Shaping a nanobody interface against a gamma-glutamylcyclotransferase family protein

The starting design was a nanobody lying across several loops of its target, a gamma-glutamylcyclotransferase family protein from Gammaproteobacteria. All structures and effects described here came from computation, and none was measured in an experiment. Residues are numbered sequentially along each chain, not by an antibody scheme.

Target sequence: MAGFLLSGVSIDGAGAVRVFVYGTLRKGQANHGQLRSAEFLGRHRTEPEFRMLDLGPYPGVARGGRTAITGEVYAINQTILVRLDRLEDYPQTYDRERLATPWGPAFIYLYRWPTLDSPTVASGDWPSHRARRS

Starting nanobody: QVQLQESGGGLVQPGGSLRLSCAASGSTISDYTMGWYRQVPGKERELVATIYSDGRTGFADSARGRFTISRGNAKNTVYLQMNNLKPEDTAVYYCWSPGLGGSPRHTWGQGTQVTVSS

Here is the predicted structure of the unmutated complex.
Amino acid sequence: MAGFLLSGVSIDGAGAVRVFVYGTLRKGQANHGQLRSAEFLGRHRTEPEFRMLDLGPYPGVARGGRTAITGEVYAINQTILVRLDRLEDYPQTYDRERLATPWGPAFIYLYRWPTLDSPTVASGDWPSHRARRS
Amino acid sequence: QVQLQESGGGLVQPGGSLRLSCAASGSTISDYTMGWYRQVPGKERELVATIYSDGRTGFADSARGRFTISRGNAKNTVYLQMNNLKPEDTAVYYCWSPGLGGSPRHTWGQGTQVTVSS
């Protein structure tokens, strides 16, 4: 069994698991298929408390900055969460934190490695940024 | 499989220079962030230099002004030029990439020893 399904145990304490995705998991992006069976809850733009890093093939988001991040919120089950954790190399490359959204708390994957003058995505919108780069 | 192999380490006197090379195989490097960490025994690895896909570079304060980083895309190799070396630069130097091969898993070389001693 891929990890486990914990009957009666809530990851966020509210009985639902939600994820905020801002990069390759968004609609139209390369990894969106990982969310094919998930319920789309809506588009969301965070408070301007982050920075979005251009890591090349994918973005990273870190706290500490003035960028609002544009993303999408999905309701997911434990099976999808395990696949997302693997995709994001959690907890080695990305960590998970909780983020307030209109649908309740959602996990956001935050890049956890230091950077040195990393290029940033000032718009906070990865698909728009990637389109301009190509 | 993607691999990184460092070379160019060795023993050097304070004030001297070394050029480290990092040859990549299994992926081209031209569109990826590349960098160098160093590690003193008993301490955590420290990121000292980064070169981004657009050619911008970044340096730790301890290296700024003394180190430069460049890439030779034709040779699929990243270089770290270290000038005015100090005893505190003594460490194992690791080539590193956060996205080489299109995976968020970081790629690390095996390391090359740099020793700066009077």

The nanobody's CDR2 and framework met the target loop from Trp113 to Pro119. Binder Tyr37, His106 and Trp108 gathered around target Trp113, Leu47 lay on target Pro114 to Leu116, and Arg64 formed a salt bridge with target Asp117. CDR1 touched target Pro57, while CDR3 reached target Tyr58, Glu88, Asp89 and Thr93.

The first mutant changed tyrosine 52 to histidine in CDR2. The tyrosine had lain along target Leu116 to Pro119, hydrogen bonding to the backbone of Leu116 and Ser118. The replacement was predicted to impair binding. Histidine kept the bond to Leu116 but packed only on Ser118 and Pro119, so its smaller ring probably covered too little of the loop.

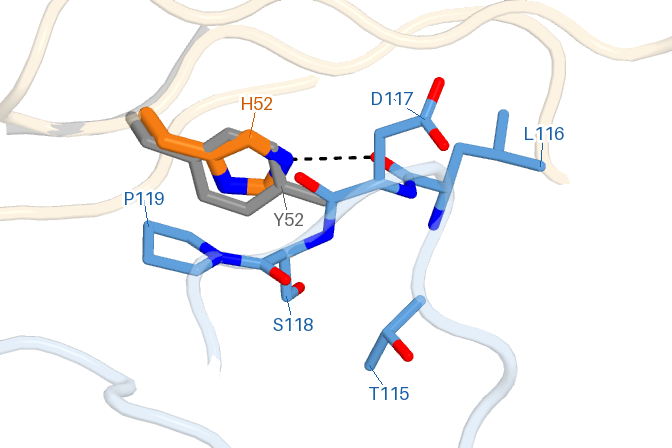
Tyrosine 52 to histidine beside target Thr115 to Pro119, with the old side chain gray, the new one orange and target residues blue. In every panel, a dashed line is a polar contact in that particular model; the text goes by what most predictions agree on, which may be fewer bonds.

In CDR3, where proline 104 rested on target Tyr58 and Glu88, the next mutant changed it to arginine. This was predicted to improve binding, and it became the running best. Arginine formed a salt bridge with Glu88, hydrogen bonded to target Thr24 and added packing on target Leu87 and Tyr94. A long, positive side chain apparently suited this site of aromatic rings and an acid.

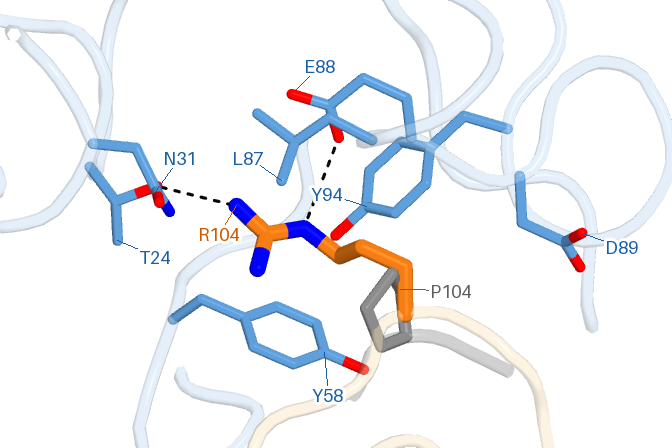
Proline 104 to arginine among target Thr24, Tyr58, Leu87, Glu88 and Tyr94.

Tyrosine 52 to phenylalanine was then paired with serine 103 to asparagine. The tyrosine bonded to the target Leu116 backbone, while the CDR3 serine grazed target Tyr58. Together they were predicted to impair binding. Asparagine added no contact, and phenylalanine, lacking a hydroxyl, lost the bond and packed on target Asp54, Ser118 and Pro119. The missing hydroxyl was a plausible cause, though neither replacement was tested alone.

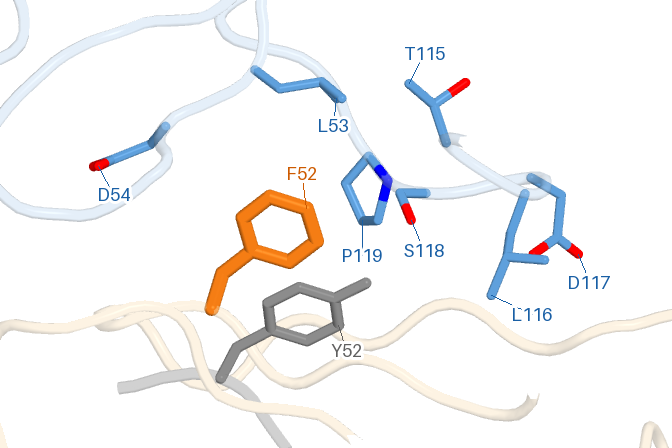
Tyrosine 52 to phenylalanine near target Asp54 and Leu116 to Pro119.

The binder's aspartate 54, in CDR2 and only brushing target Pro119, was changed to tyrosine. The prediction was for impaired binding. The ring packed on target Pro119 and Arg133 and hydrogen bonded to the target's own Asp54, gains that did not explain the result.

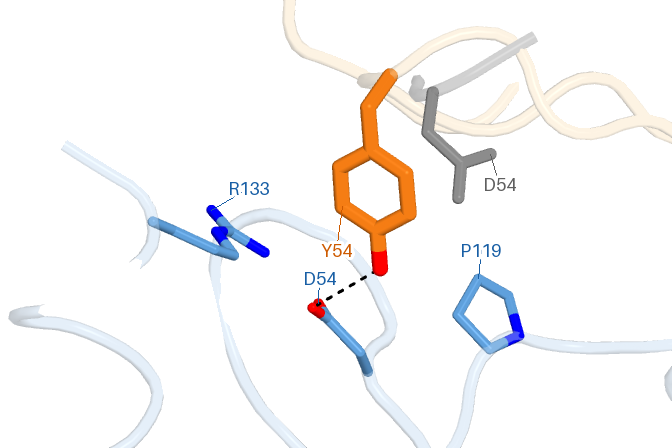
Binder aspartate 54 to tyrosine near target Asp54, Pro119 and Arg133.

Another CDR2 mutant changed threonine 50 to leucine, at a position in faint contact with target Leu116. It was predicted to impair binding. Leucine packed on target Thr115 and Leu116, but binder Tyr52 lost its packing on Leu116 and Asp117. The larger side chain may have gained its contacts at its neighbor's expense.

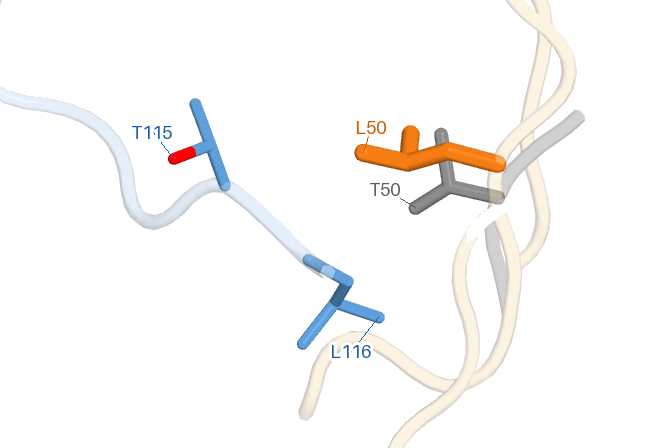
Threonine 50 to leucine beside target Thr115 and Leu116.

Arginine 56 to alanine in CDR2 was combined with histidine 106 to lysine in CDR3. The arginine had leaned on target Pro119, and the histidine on target Tyr111 and Trp113. Binding was predicted to be greatly impaired. The complex could no longer be modelled reliably, so there were no new contacts to interpret and no way to divide the blame.

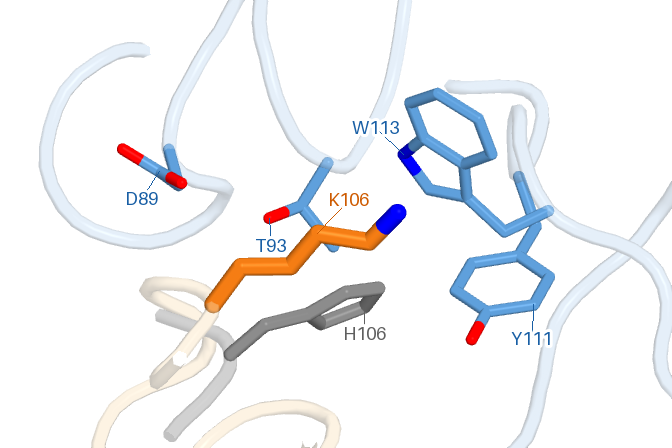
Histidine 106 to lysine near target Thr93, Tyr111 and Trp113.

Aspartate 54 to tyrosine returned, now with proline 98 to isoleucine in CDR3. The aspartate had scarcely reached target Pro119, and the proline's backbone had bonded to target Tyr58. This pair was predicted to improve binding greatly and joined Arg104 in the running best. Isoleucine packed on target Leu55, Pro57 and Tyr58, tyrosine packed on and bonded to target Arg133, and binder Thr33 gained a bond to the Leu55 backbone. Since the tyrosine alone had been unfavorable, the isoleucine's nonpolar packing seemed the likelier source of the gain.

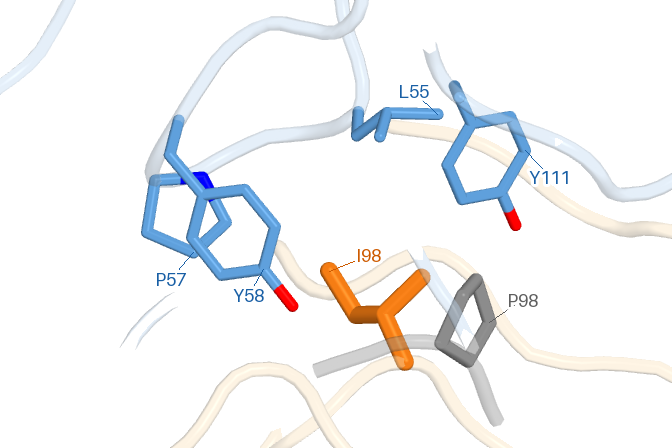
Proline 98 to isoleucine near target Leu55, Pro57, Tyr58 and Tyr111.

Next came arginine 104 to histidine, at the residue that bonded to target Thr24 and paired with Glu88. The replacement was predicted to impair binding. Histidine preserved the packing and hydrogen bonded to both residues, but the salt bridge was gone. Because histidine is mostly uncharged at neutral pH, the result suggested that charge mattered here.

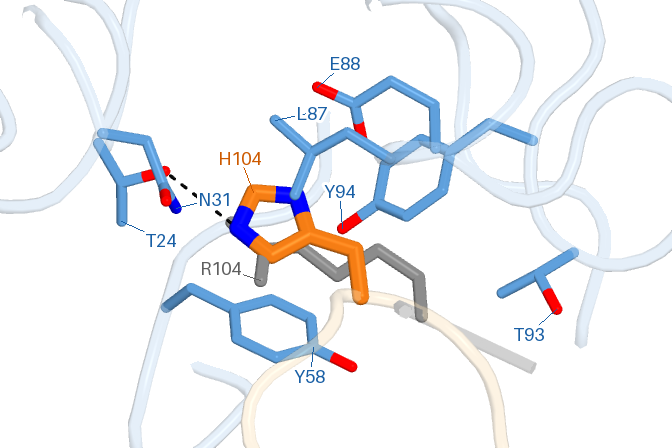
Arginine 104 to histidine among target Thr24, Tyr58, Glu88 and Tyr94.

Changing tyrosine 54 to alanine removed the binder ring that lay against target Arg133. Predicted binding was essentially unchanged, and the running best kept its tyrosine. Alanine made no lasting contact, while binder Asp31 picked up a salt bridge with target Arg130. The ring appeared dispensable, which pointed again to Ile98 as the source of the earlier gain.

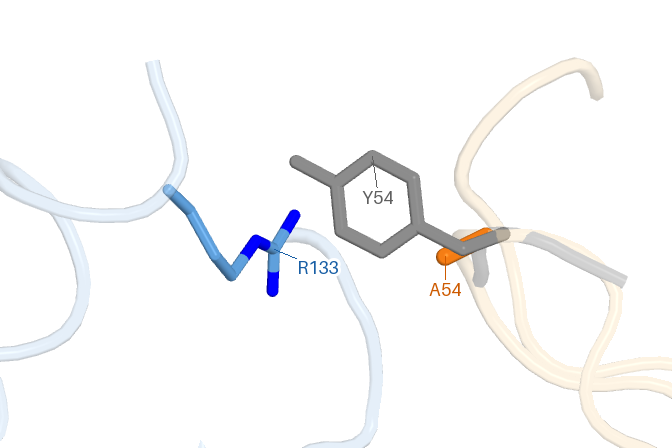
Binder tyrosine 54 to alanine beside target Arg133.

The following mutant joined threonine 50 to lysine with arginine 105 to asparagine in CDR3. The threonine sat just within reach of target Leu116, and the arginine formed a salt bridge with target Asp89. The pair was predicted to impair binding severely. Lysine bonded to the Leu116 backbone and to target Ser118, binder Tyr52 lost its own bond to Leu116, and asparagine touched Asp89 without the salt bridge. Either the displaced tyrosine or the lost charge could have been responsible.

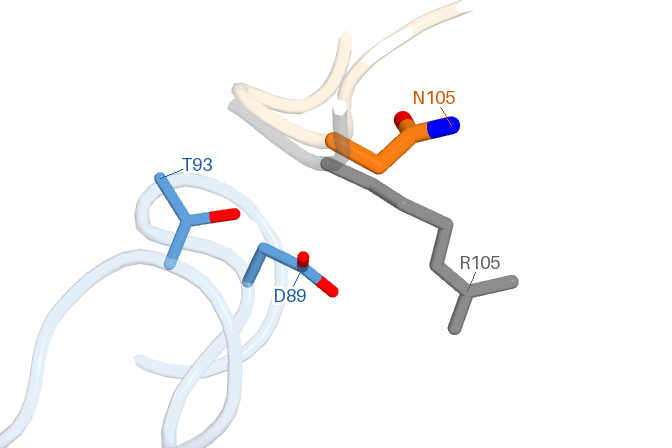
Arginine 105 to asparagine near target Asp89 and Thr93.

Threonine 33 to valine in CDR1 was tried together with arginine 104 to histidine. The threonine had hydrogen bonded to the target Leu55 backbone, and the arginine had paired with target Glu88. A large impairment of binding was predicted. Valine merely packed on Leu55, histidine again lacked the salt bridge, and binder Ile98 slipped off target Pro57. Histidine alone had cost less, so losing the threonine hydroxyl probably added to the damage.

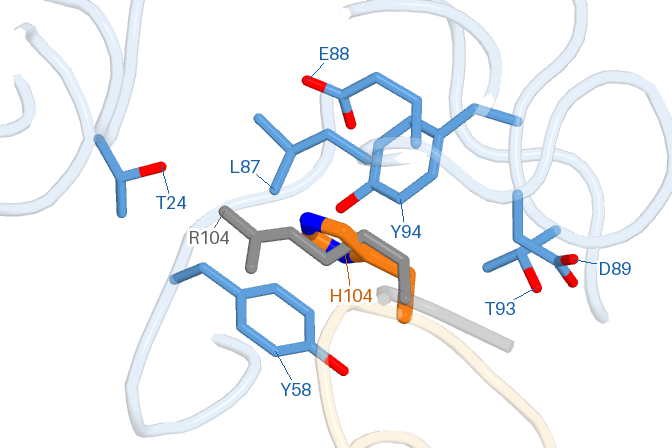
Arginine 104 to histidine near target Tyr58, Glu88, Thr93 and Tyr94.

Glycine 58 to valine in CDR2 came with tryptophan 96 to valine in CDR3. The glycine had skimmed target Leu116 and Asp117, and the tryptophan target Tyr111. These replacements were predicted to impair binding heavily. Val58 packed on target Asp117 and Pro119, and Val96 had no stable contact. Binder Tyr37 left target Trp113, and Leu47 left Pro114 and Leu116. Added bulk at one site or lost support at the other may have shifted the framework.

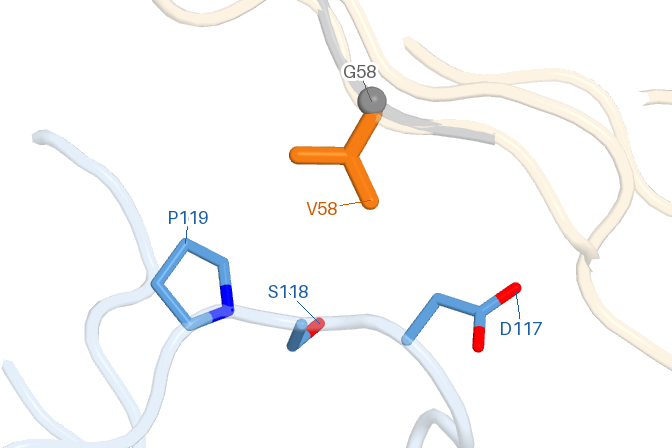
Binder glycine 58 to valine near target Asp117 to Pro119, with the old binder laid onto the new pose.

Two acids entered CDR2 with threonine 50 to aspartate and serine 53 to aspartate. The threonine had lightly touched target Leu116, and the serine target Asp54 and Gly56. In the prediction, binding was strongly impaired. Asp53 formed a salt bridge with target Arg133, but Asp50 gained nothing, binder Tyr52 lost its backbone bond and Ile98 left target Pro57. The new ion pair apparently could not make up for these disturbances.

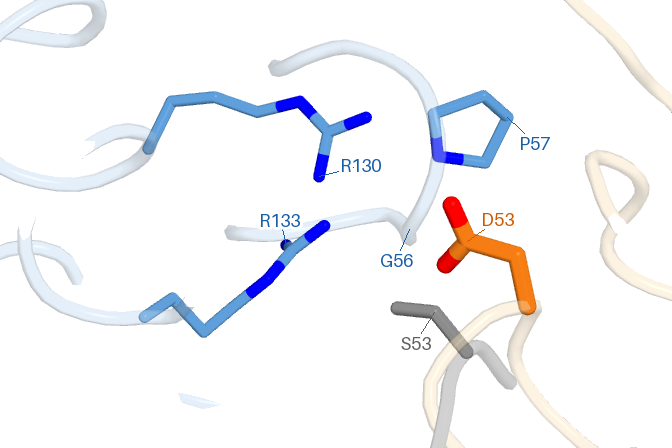
Serine 53 to aspartate near target Gly56, Pro57, Arg130 and Arg133, with the old binder laid onto the new pose.

In CDR1, aspartate 31 to serine altered a residue at the fringe of target Gly56 and Pro57. It was predicted to improve binding and was carried into the running best. Serine only grazed Pro57, so the contacts offered no clear explanation.

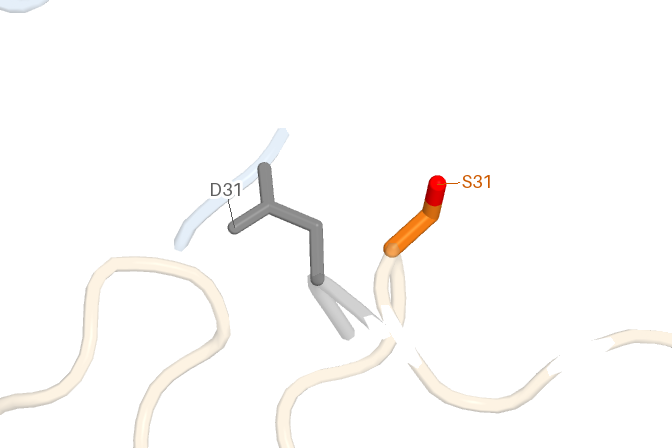
Aspartate 31 to serine, with the old binder laid onto the new pose and no target residue close enough to be drawn.

Glycine 58 to serine put a small side chain where the binder had skimmed target Leu116 and Asp117. Impaired binding was predicted. Serine packed on both, but binder Tyr52 lost its bond to the Leu116 backbone. As with valine, a side chain here seemed to crowd the fit against this loop.

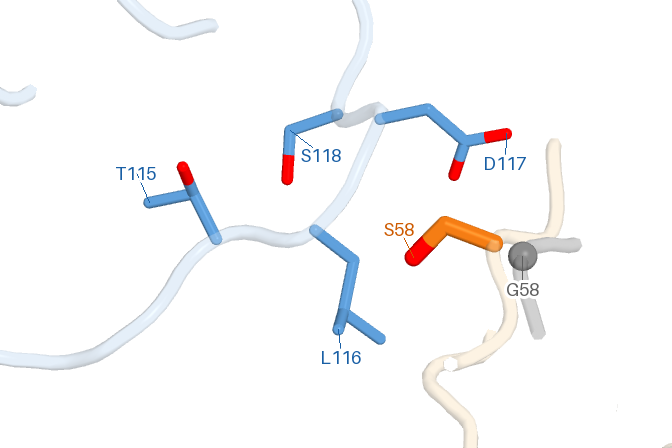
Binder glycine 58 to serine beside target Thr115 to Ser118.

Tyrosine 52 to serine shortened the residue that bonded to target Leu116 and now packed on Ser118. This was predicted to impair binding sharply. Serine touched only target Pro119, and binder Phe59 lost its backbone bond to target Asp117. A hydroxyl without the ring was probably too short to reach its partner.

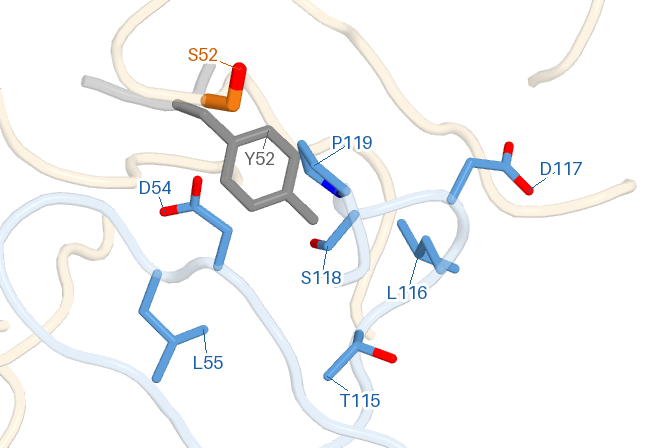
Tyrosine 52 to serine near target Leu116 to Pro119.

Tyrosine 52 to asparagine offered an amide for the same contacts with target Leu116 and Ser118. It too was predicted to impair binding greatly. Asparagine hardly met target Pro119 and made no backbone bond, again suggesting that polarity could not substitute for the ring's reach and surface.

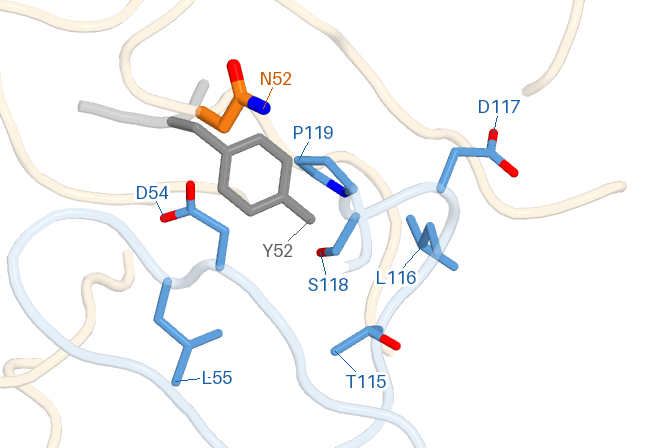
Tyrosine 52 to asparagine near target Leu116 to Pro119.

Arginine 104 to lysine changed the group that bonded to target Thr24 and paired with Glu88. Binding was predicted to stay about the same, and arginine was retained. Lysine lost the Thr24 bond but kept the salt bridge and the packing on target Tyr58 and Tyr94. Read alongside histidine, this implied that the positive charge mattered more than that hydrogen bond.

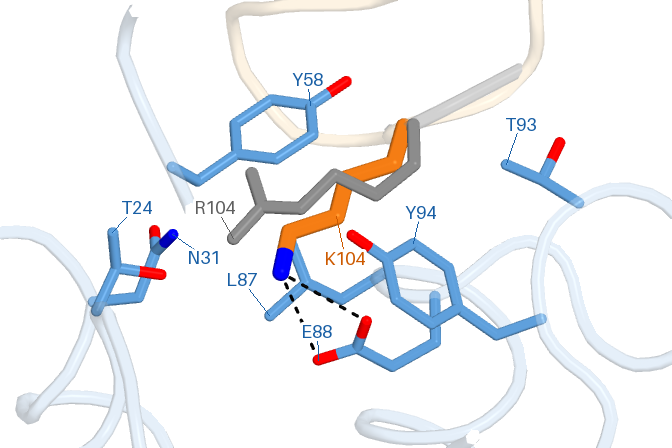
Arginine 104 to lysine among target Thr24, Tyr58, Glu88 and Tyr94.

The best design overall carried aspartate 31 to serine, aspartate 54 to tyrosine, proline 98 to isoleucine and proline 104 to arginine. Its interface was modelled with confidence, and it was predicted to bind far better than the starting design.

Final nanobody: QVQLQESGGGLVQPGGSLRLSCAASGSTISSYTMGWYRQVPGKERELVATIYSYGRTGFADSARGRFTISRGNAKNTVYLQMNNLKPEDTAVYYCWSIGLGGSRRHTWGQGTQVTVSS

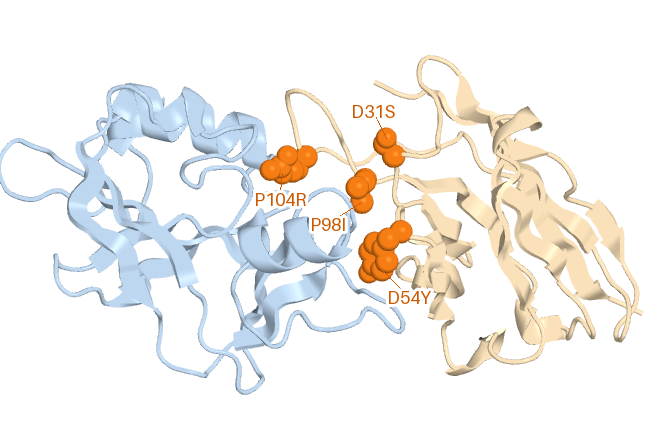
The whole final complex, with the target pale blue, the binder pale orange and the side chains that differ from the start as orange spheres.

For this target, the predictions favored a long, positive side chain at binder position 104, arginine or lysine, to pair with target Glu88 between Tyr58 and Tyr94. They favored nonpolar isoleucine at 98 against target Pro57 and Tyr58, and tyrosine at 52, whose ring and hydroxyl together met the Leu116 loop. Serine was preferred to aspartate at 31, and Thr33 seemed worth keeping for its bond to the target Leu55 backbone, whereas position 54 needed no large side chain. Binder Tyr37, Leu47, Arg64, His106 and Trp108 held the target's Trp113 to Asp117 stretch, although none was tested alone.

The changes to avoid were smaller residues at 52, loss of charge at 104, a side chain at 58, and bulk or charge at 50, though charge there was tried only in pairs. New CDR2 contacts were generally unfavorable in the predictions when they came at the cost of the existing hold on the target's Leu116 loop.